Our target is a DUF7683 domain-containing protein from Mucilaginibacter.

Target sequence: MGKNKQPEWLKREIQYFNKADESLAGEAELRPMELSILQNYFEADADDPIFDTYQLEPVDATFLKPYTTLEFDFDKYDYWLAAYTNNWEQTKRDKGFMGEYPLPKQ

Starting nanobody, numbered sequentially: EVQLVESGGGLVQPGGSLTLSCAASGFTFSSYDMAWYRQAPGKKRELVAYITSGGETLYMDSVKGRFTISRDNAKNSVYLQMNSLRAEDTAVYYCAKIYVSSSGKIFFFPIYWGQGTLVTVSS

Modelled complex:
Amino acid sequence: MGKNKQPEWLKREIQYFNKADESLAGEAELRPMELSILQNYFEADADDPIFDTYQLEPVDATFLKPYTTLEFDFDKYDYWLAAYTNNWEQTKRDKGFMGEYPLPKQ
Amino acid sequence: EVQLVESGGGLVQPGGSLTLSCAASGFTFSSYDMAWYRQAPGKKRELVAYITSGGETLYMDSVKGRFTISRDNAKNSVYLQMNSLRAEDTAVYYCAKIYVSSSGKIFFFPIYWGQGTLVTVSS
Repeated sequence: MGKNKQPEWLKREIQYFNKADESLAGEAELRPMELSILQNYFEADADDPIFDTYQLEPVDATFLKPYTTLEFDFDKYDYWLAAYTNNWEQTKRDKGFMGEYPLPKQ
Repeated sequence: EVQLVESGGGLVQPGGSLTLSCAASGFTFSSYDMAWYRQAPGKKRELVAYITSGGETLYMDSVKGRFTISRDNAKNSVYLQMNSLRAEDTAVYYCAKIYVSSSGKIFFFPIYWGQGTLVTVSS
């Protein structure tokens, strides 16, 4: 598929941490998202795979609501959007998408 | 309180070698996967090498065969042996604690890491 589609190996989740002691409280896998939606939201270049980890604010929770059943409580937790793969061999072979990892091109 | 302190960076000629160290505290080190990331000037951080709590390793293609990640659970430390260094390896190198390894997840940008150690490869 073209570079603008998110490959199957690219997954996203929300990690959340207790504000009181910074311990990990949990994680919630996101429903599939089109990469272009994330690129537009974070004002990223069209060839940015959005590998960065982003600390979320309440406005970001509104944006992410269609993709998760997680109930947000920003008084109790800090939330982070994270990207991962669970198929490293396929990830390494996808040179068109990876570019200069985590760069948009070779 | 999780602390990760990188050391061992410096200026080195192309083809040279360096060993980076990361001293960890504030968590049960032996229970967690660890990784090295790097950030070159004007670029985003990228995964370099990954080591599971059980000692299994993974590397990005461009460093495979040149870099070796290892850990010493008795010393709460993780290391990166860098051989055959190239100008493209110039970056700030970061040690990272990986929260979960049980399902084979490799996070491109974890949130637990140290302040970094600079490696400059220049003639």

Every structure and binding outcome here is a computer prediction, with nothing measured.

## Candidate 1: F107L

Our starting nanobody is the reference, the design to beat. We begin in its CDR3 loop with F107L, replacing a ring that rests on target E13, A82 and Y84. This is predicted to be harmful. No reliable pose emerges, so we can only suspect that leucine fits this patch less well.

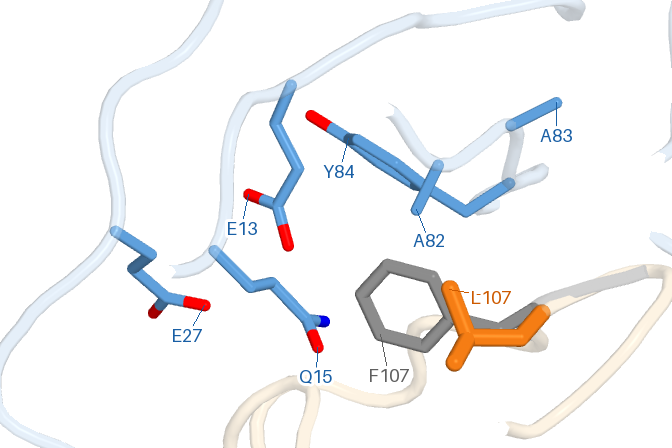
F107L beside target E13, A82 and Y84, with the old side chain gray, the new one orange and target residues blue. Each close-up shows one of several predicted models, with close polar atoms joined by dashes; the description keeps to bonds found in a majority of the models.

## Candidate 2: K105Y/F108S

Now take two CDR3 replacements, K105Y/F108S. Binder K105 forms salt bridges with target E13 and E27, while F108 nestles among target residues including W9, F51 and Y84. Together they are predicted to be harmful. The binder's placement is uncertain, and we cannot divide the blame between lost charge and lost packing.

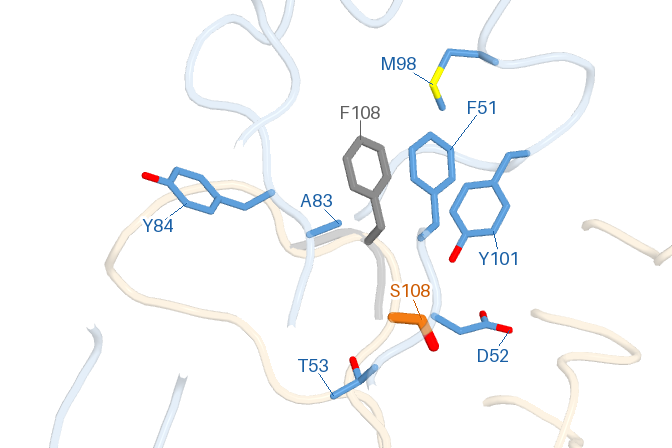
F108S with target F51, A83 and Y84.

## Candidate 3: G104Y

G104Y puts a large ring on a CDR3 glycine that only grazes target T85 and N86. The prediction is that it does harm, and no dependable pose remains. Perhaps the loop needs glycine's small size or backbone freedom.

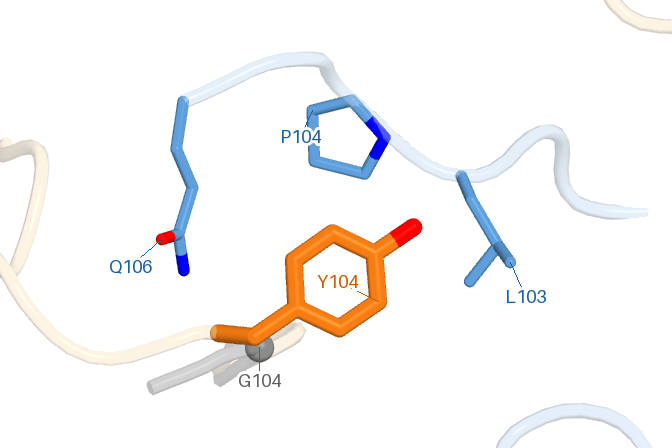
G104Y with target L103, P104 and Q106.

## Candidate 4: K105L

What about K105L alone? Besides pairing with target E13 and E27, the lysine leans on Y84. Leucine is predicted to be harmful. We have no trustworthy geometry, but a hydrocarbon is probably a poor partner for those glutamates.

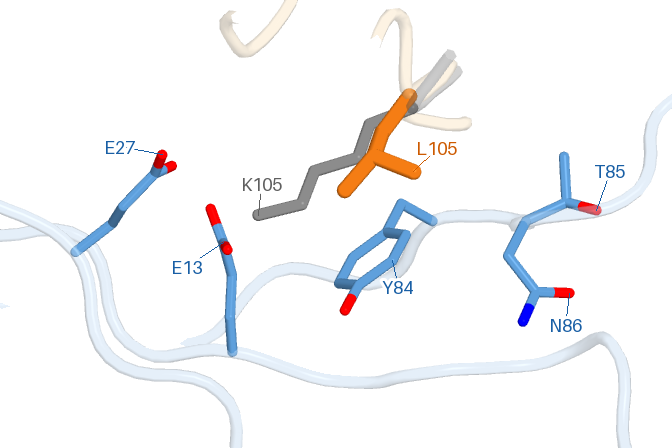
K105L with target E13, E27 and Y84.

## Candidate 5: F108N

F108N puts a small amide where the ring meets target W9, L10, F51 and their neighbours. It is predicted to be harmful. The model cannot place this binder firmly, plausibly because such a hydrophobic pocket needs a greasier occupant.

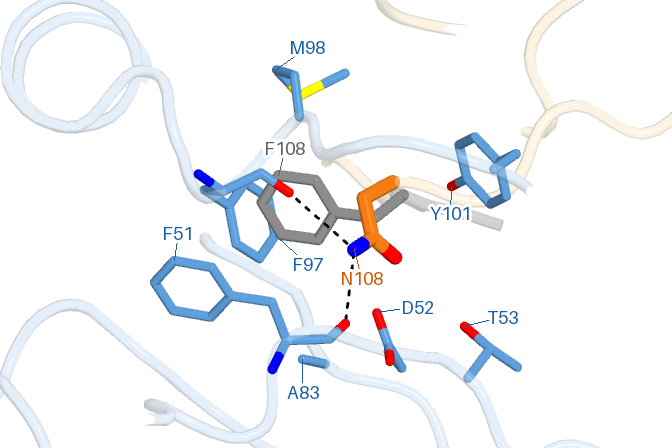
F108N with target F51, A83 and Y101.

## Candidate 6: P110F

Further along CDR3, P110F replaces a proline that brushes target T53. The model predicts a harmful effect and offers no convincing pose. That faint contact explains little; the ring may crowd the site, or the loop may change shape.

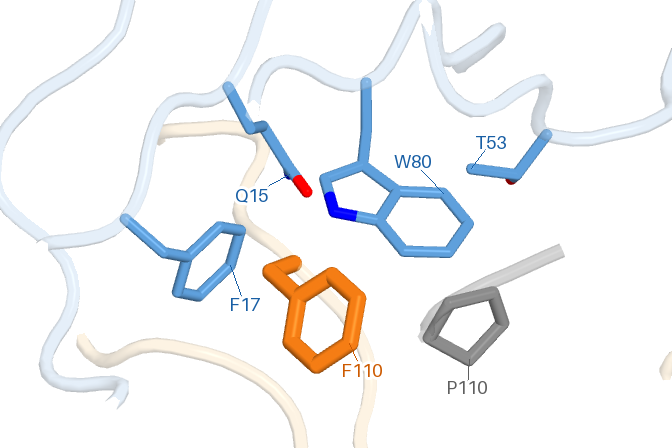
P110F laid onto the reference pose, with target Q15, F17, T53 and W80.

## Candidate 7: Y59V/F107V

Y59V/F107V trims two aromatics. Y59, in CDR2, skims target W88 and K92, and F107 lies against E13, A82 and Y84. The pair is predicted to be harmless but no better, so we keep the reference.

The pose shifts, V59 makes no lasting contact, and V107 touches its patch only lightly. Binder K64 also loses its like-charge encounter with target K92, which might offset weaker packing. In this combination, at least, the ring at 107 is dispensable.

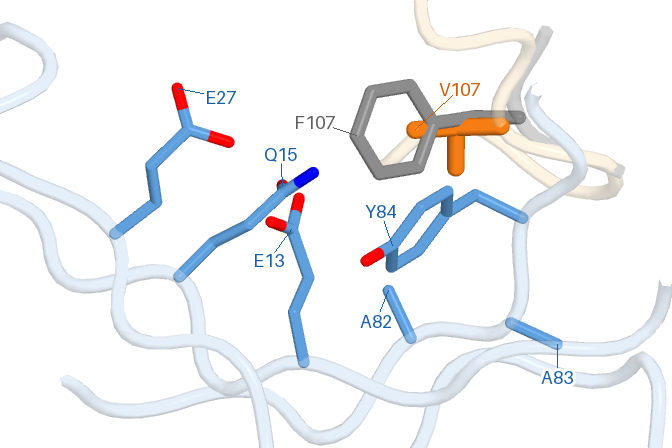
F107V with target E13, Q15, A82 and Y84.

## Candidate 8: K105M

K105M keeps a long, flexible chain but removes the charge facing target E13 and E27. This comes out as harmful in the prediction. With no secure pose to inspect, we can only infer that length does not substitute for polar bonding.

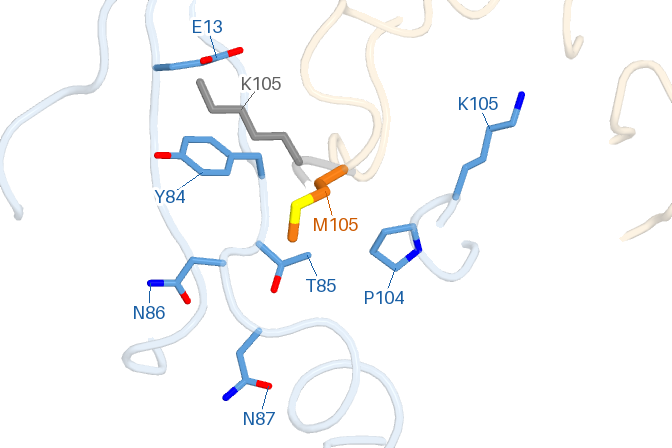
K105M with target E13, Y84 and N86.

## Candidate 9: F107N

F107N offers a polar group in place of the ring on target E13, A82 and Y84. Asparagine is predicted to be harmful, and the binding mode is unresolved. Lost nonpolar surface may matter, though leucine has shown us that hydrophobicity alone is insufficient.

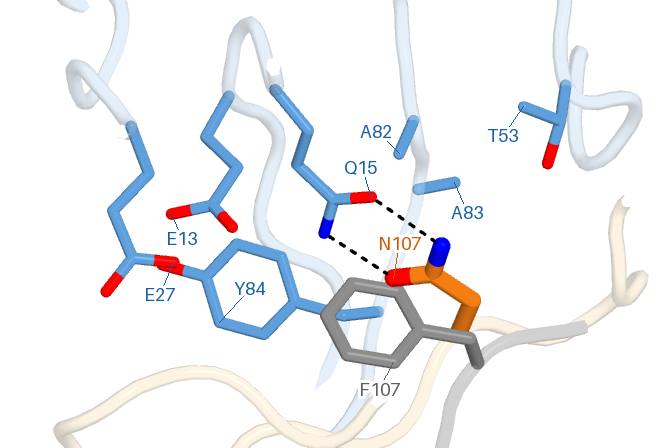
F107N with target E13, A82 and Y84.

## Candidate 10: Y99P

Near the beginning of CDR3, Y99P exchanges a tyrosine lying on target L24 and E27 for proline. The replacement is predicted to be very helpful, and this becomes our reference.

In a shifted pose, P99 meets target A82. Binder V100 gains a backbone hydrogen bond to target Q15, and both it and binder Y32 settle against F17, which binder Y112 leaves. Binder K64 also parts from target K92. Proline restricts the backbone, so it may hold the loop in a shape that serves its neighbours better.

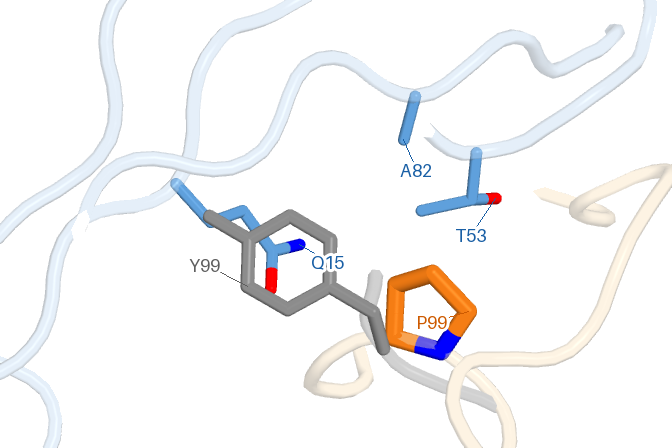
Y99P with target Q15, T53 and A82, the old binder laid onto the new pose.

## Candidate 11: F109G

F109G strips away a CDR3 side chain that contacts target D52, T53 and P104, at a position whose backbone bonds to T53. Removing it is predicted to be helpful, so we carry it forward with Y99P.

G109 keeps that bond and adds a backbone-to-backbone hydrogen bond with target F51. Elsewhere, the backbone of binder G104 bonds to target N86, while binder Y32 leaves F17. Glycine probably lets the main chain fit the target more closely.

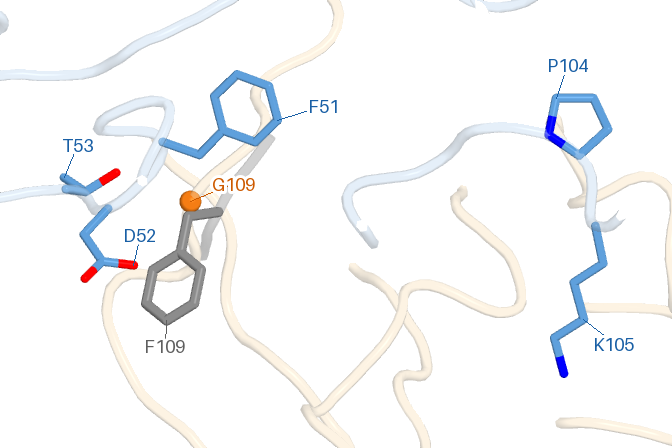
F109G with target F51, D52, T53 and P104.

## Candidate 12: K105H/P110N

K105H/P110N changes both the lysine paired with target E13 and E27 and the proline just reaching T53. The predicted effect is neutral, and the reference stands.

H105 hydrogen-bonds to target E13 and N86 and stays against Y84. N110 contacts target P104, while binder G109 loses its bond to T53. Histidine may preserve polar contacts that leucine and methionine cannot, although N110 could be compensating.

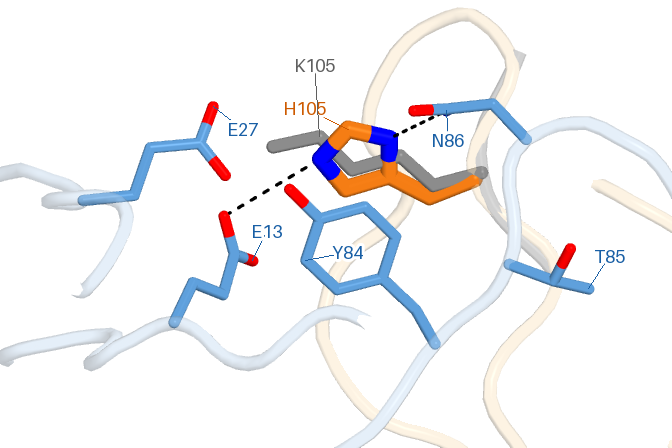
K105H with target E13, E27, Y84 and N86.

## Candidate 13: V100T

V100T swaps a methyl for a hydroxyl in CDR3. The valine sits against target F17 and L24, with its backbone bonded to Q15. This small change is predicted to be very harmful. Threonine keeps the backbone bond but loses the packing, which suggests that this spot needs a nonpolar side chain.

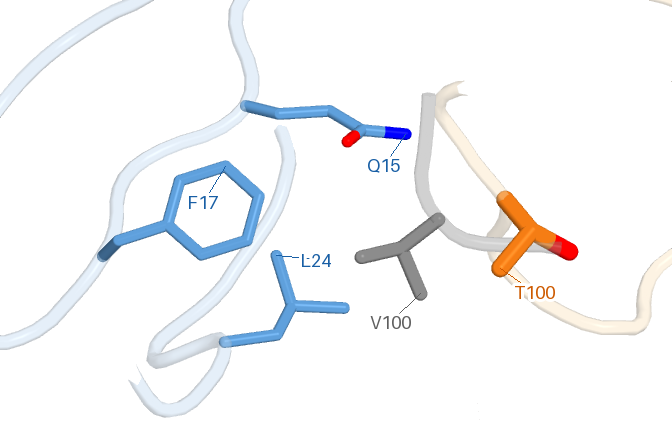
V100T with target Q15, F17 and L24.

## Candidate 14: F108Y

F108Y adds a hydroxyl to the ring surrounded by target W9, F51, Y84 and T91, among others. It is predicted to be harmless, with no gain to carry forward. Tyrosine retains most of the packing and hydrogen-bonds to target T91, but binder S102 loses its bond to target E27. Those changes may cancel.

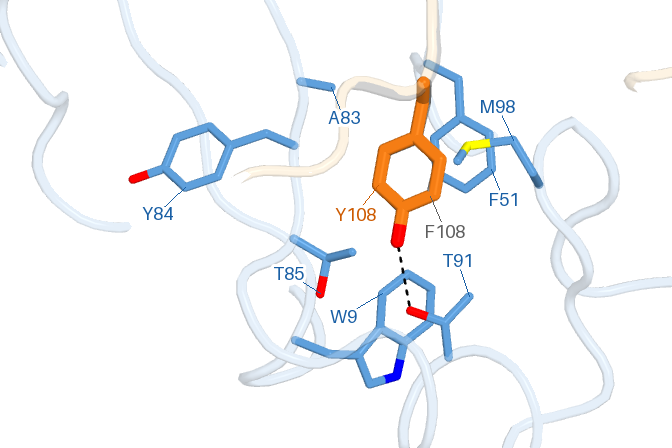
F108Y with target W9, F51, Y84 and T91.

## Candidate 15: G26N

Over in CDR1, G26N alters a glycine in marginal contact with target E22. The model predicts essentially no difference, and we retain the reference. Asparagine finds no stable partner on the target, presumably because it lies at the fringe of the interface.

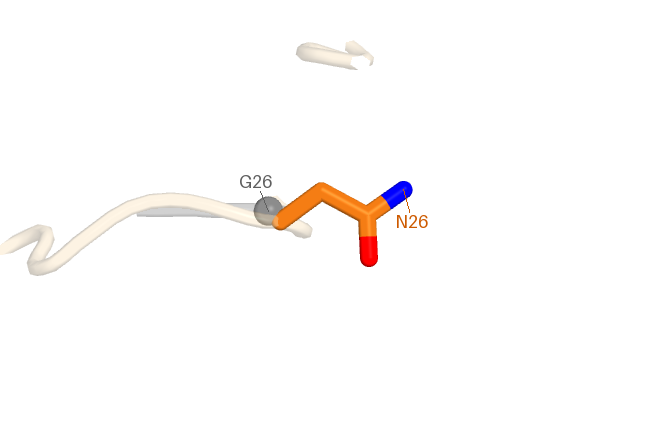
G26N, with no target residue close enough to be drawn.

## Candidate 16: L58M/F108L

L58M/F108L changes a CDR2 leucine resting on target W88 and the ring in the pocket around target W9 and F51. The combination is predicted to be helpful and becomes the reference.

M58 stays on W88. L108 reaches less of the pocket but keeps target W9, F51, A83 and Y84, along with the backbone bond to A83. Binder M60 now meets target M98, while target T53 gains a backbone bond with binder P110 and packing from I111. A smaller hydrophobe may let the loop settle, but we cannot credit either replacement alone.

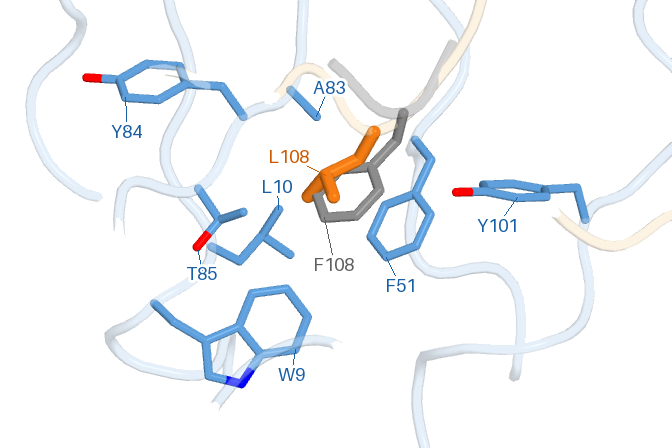
F108L with target W9, F51, A83 and Y84.

## What the target wants

Our best design carries L58M/Y99P/F108L/F109G and is predicted to bind far better than the start, with a confidently modelled interface.

Final sequence: EVQLVESGGGLVQPGGSLTLSCAASGFTFSSYDMAWYRQAPGKKRELVAYITSGGETMYMDSVKGRFTISRDNAKNSVYLQMNSLRAEDTAVYYCAKIPVSSSGKIFLGPIYWGQGTLVTVSS

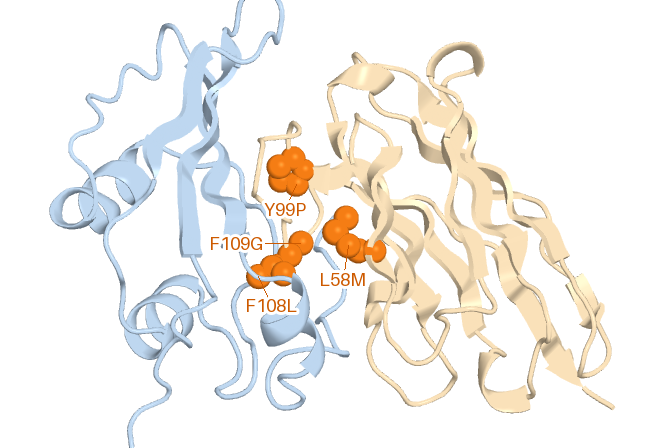
The final complex, with the target pale blue, the binder pale orange and side chains that differ from the start as orange spheres.

So what do the predictions favor? CDR3 carries most of the interface, with its backbone at 106 and 108–110 bonding to target T85, A83, F51 and T53. Proline at 99 and glycine at 109 appear to support this fit better than aromatic rings do.

Among binder side chains, they favor nonpolar valine at 100 against target F17 and L24, and lysine at 105 facing target E13, E27 and E29, with histidine a possible alternative. Phenylalanine remains the safest choice at 107. Position 108 suits a substantial hydrophobic group, either an aromatic ring or, alongside M58, leucine. Outside CDR3, binder L47, M58 and M60 cover target W88, while binder K44 and D61 form salt bridges with target D47 and K92, respectively.

The predictions argue against threonine at 100, purely nonpolar residues at 105, small polar residues at 107 or 108, and bulky aromatics at 104 or 110.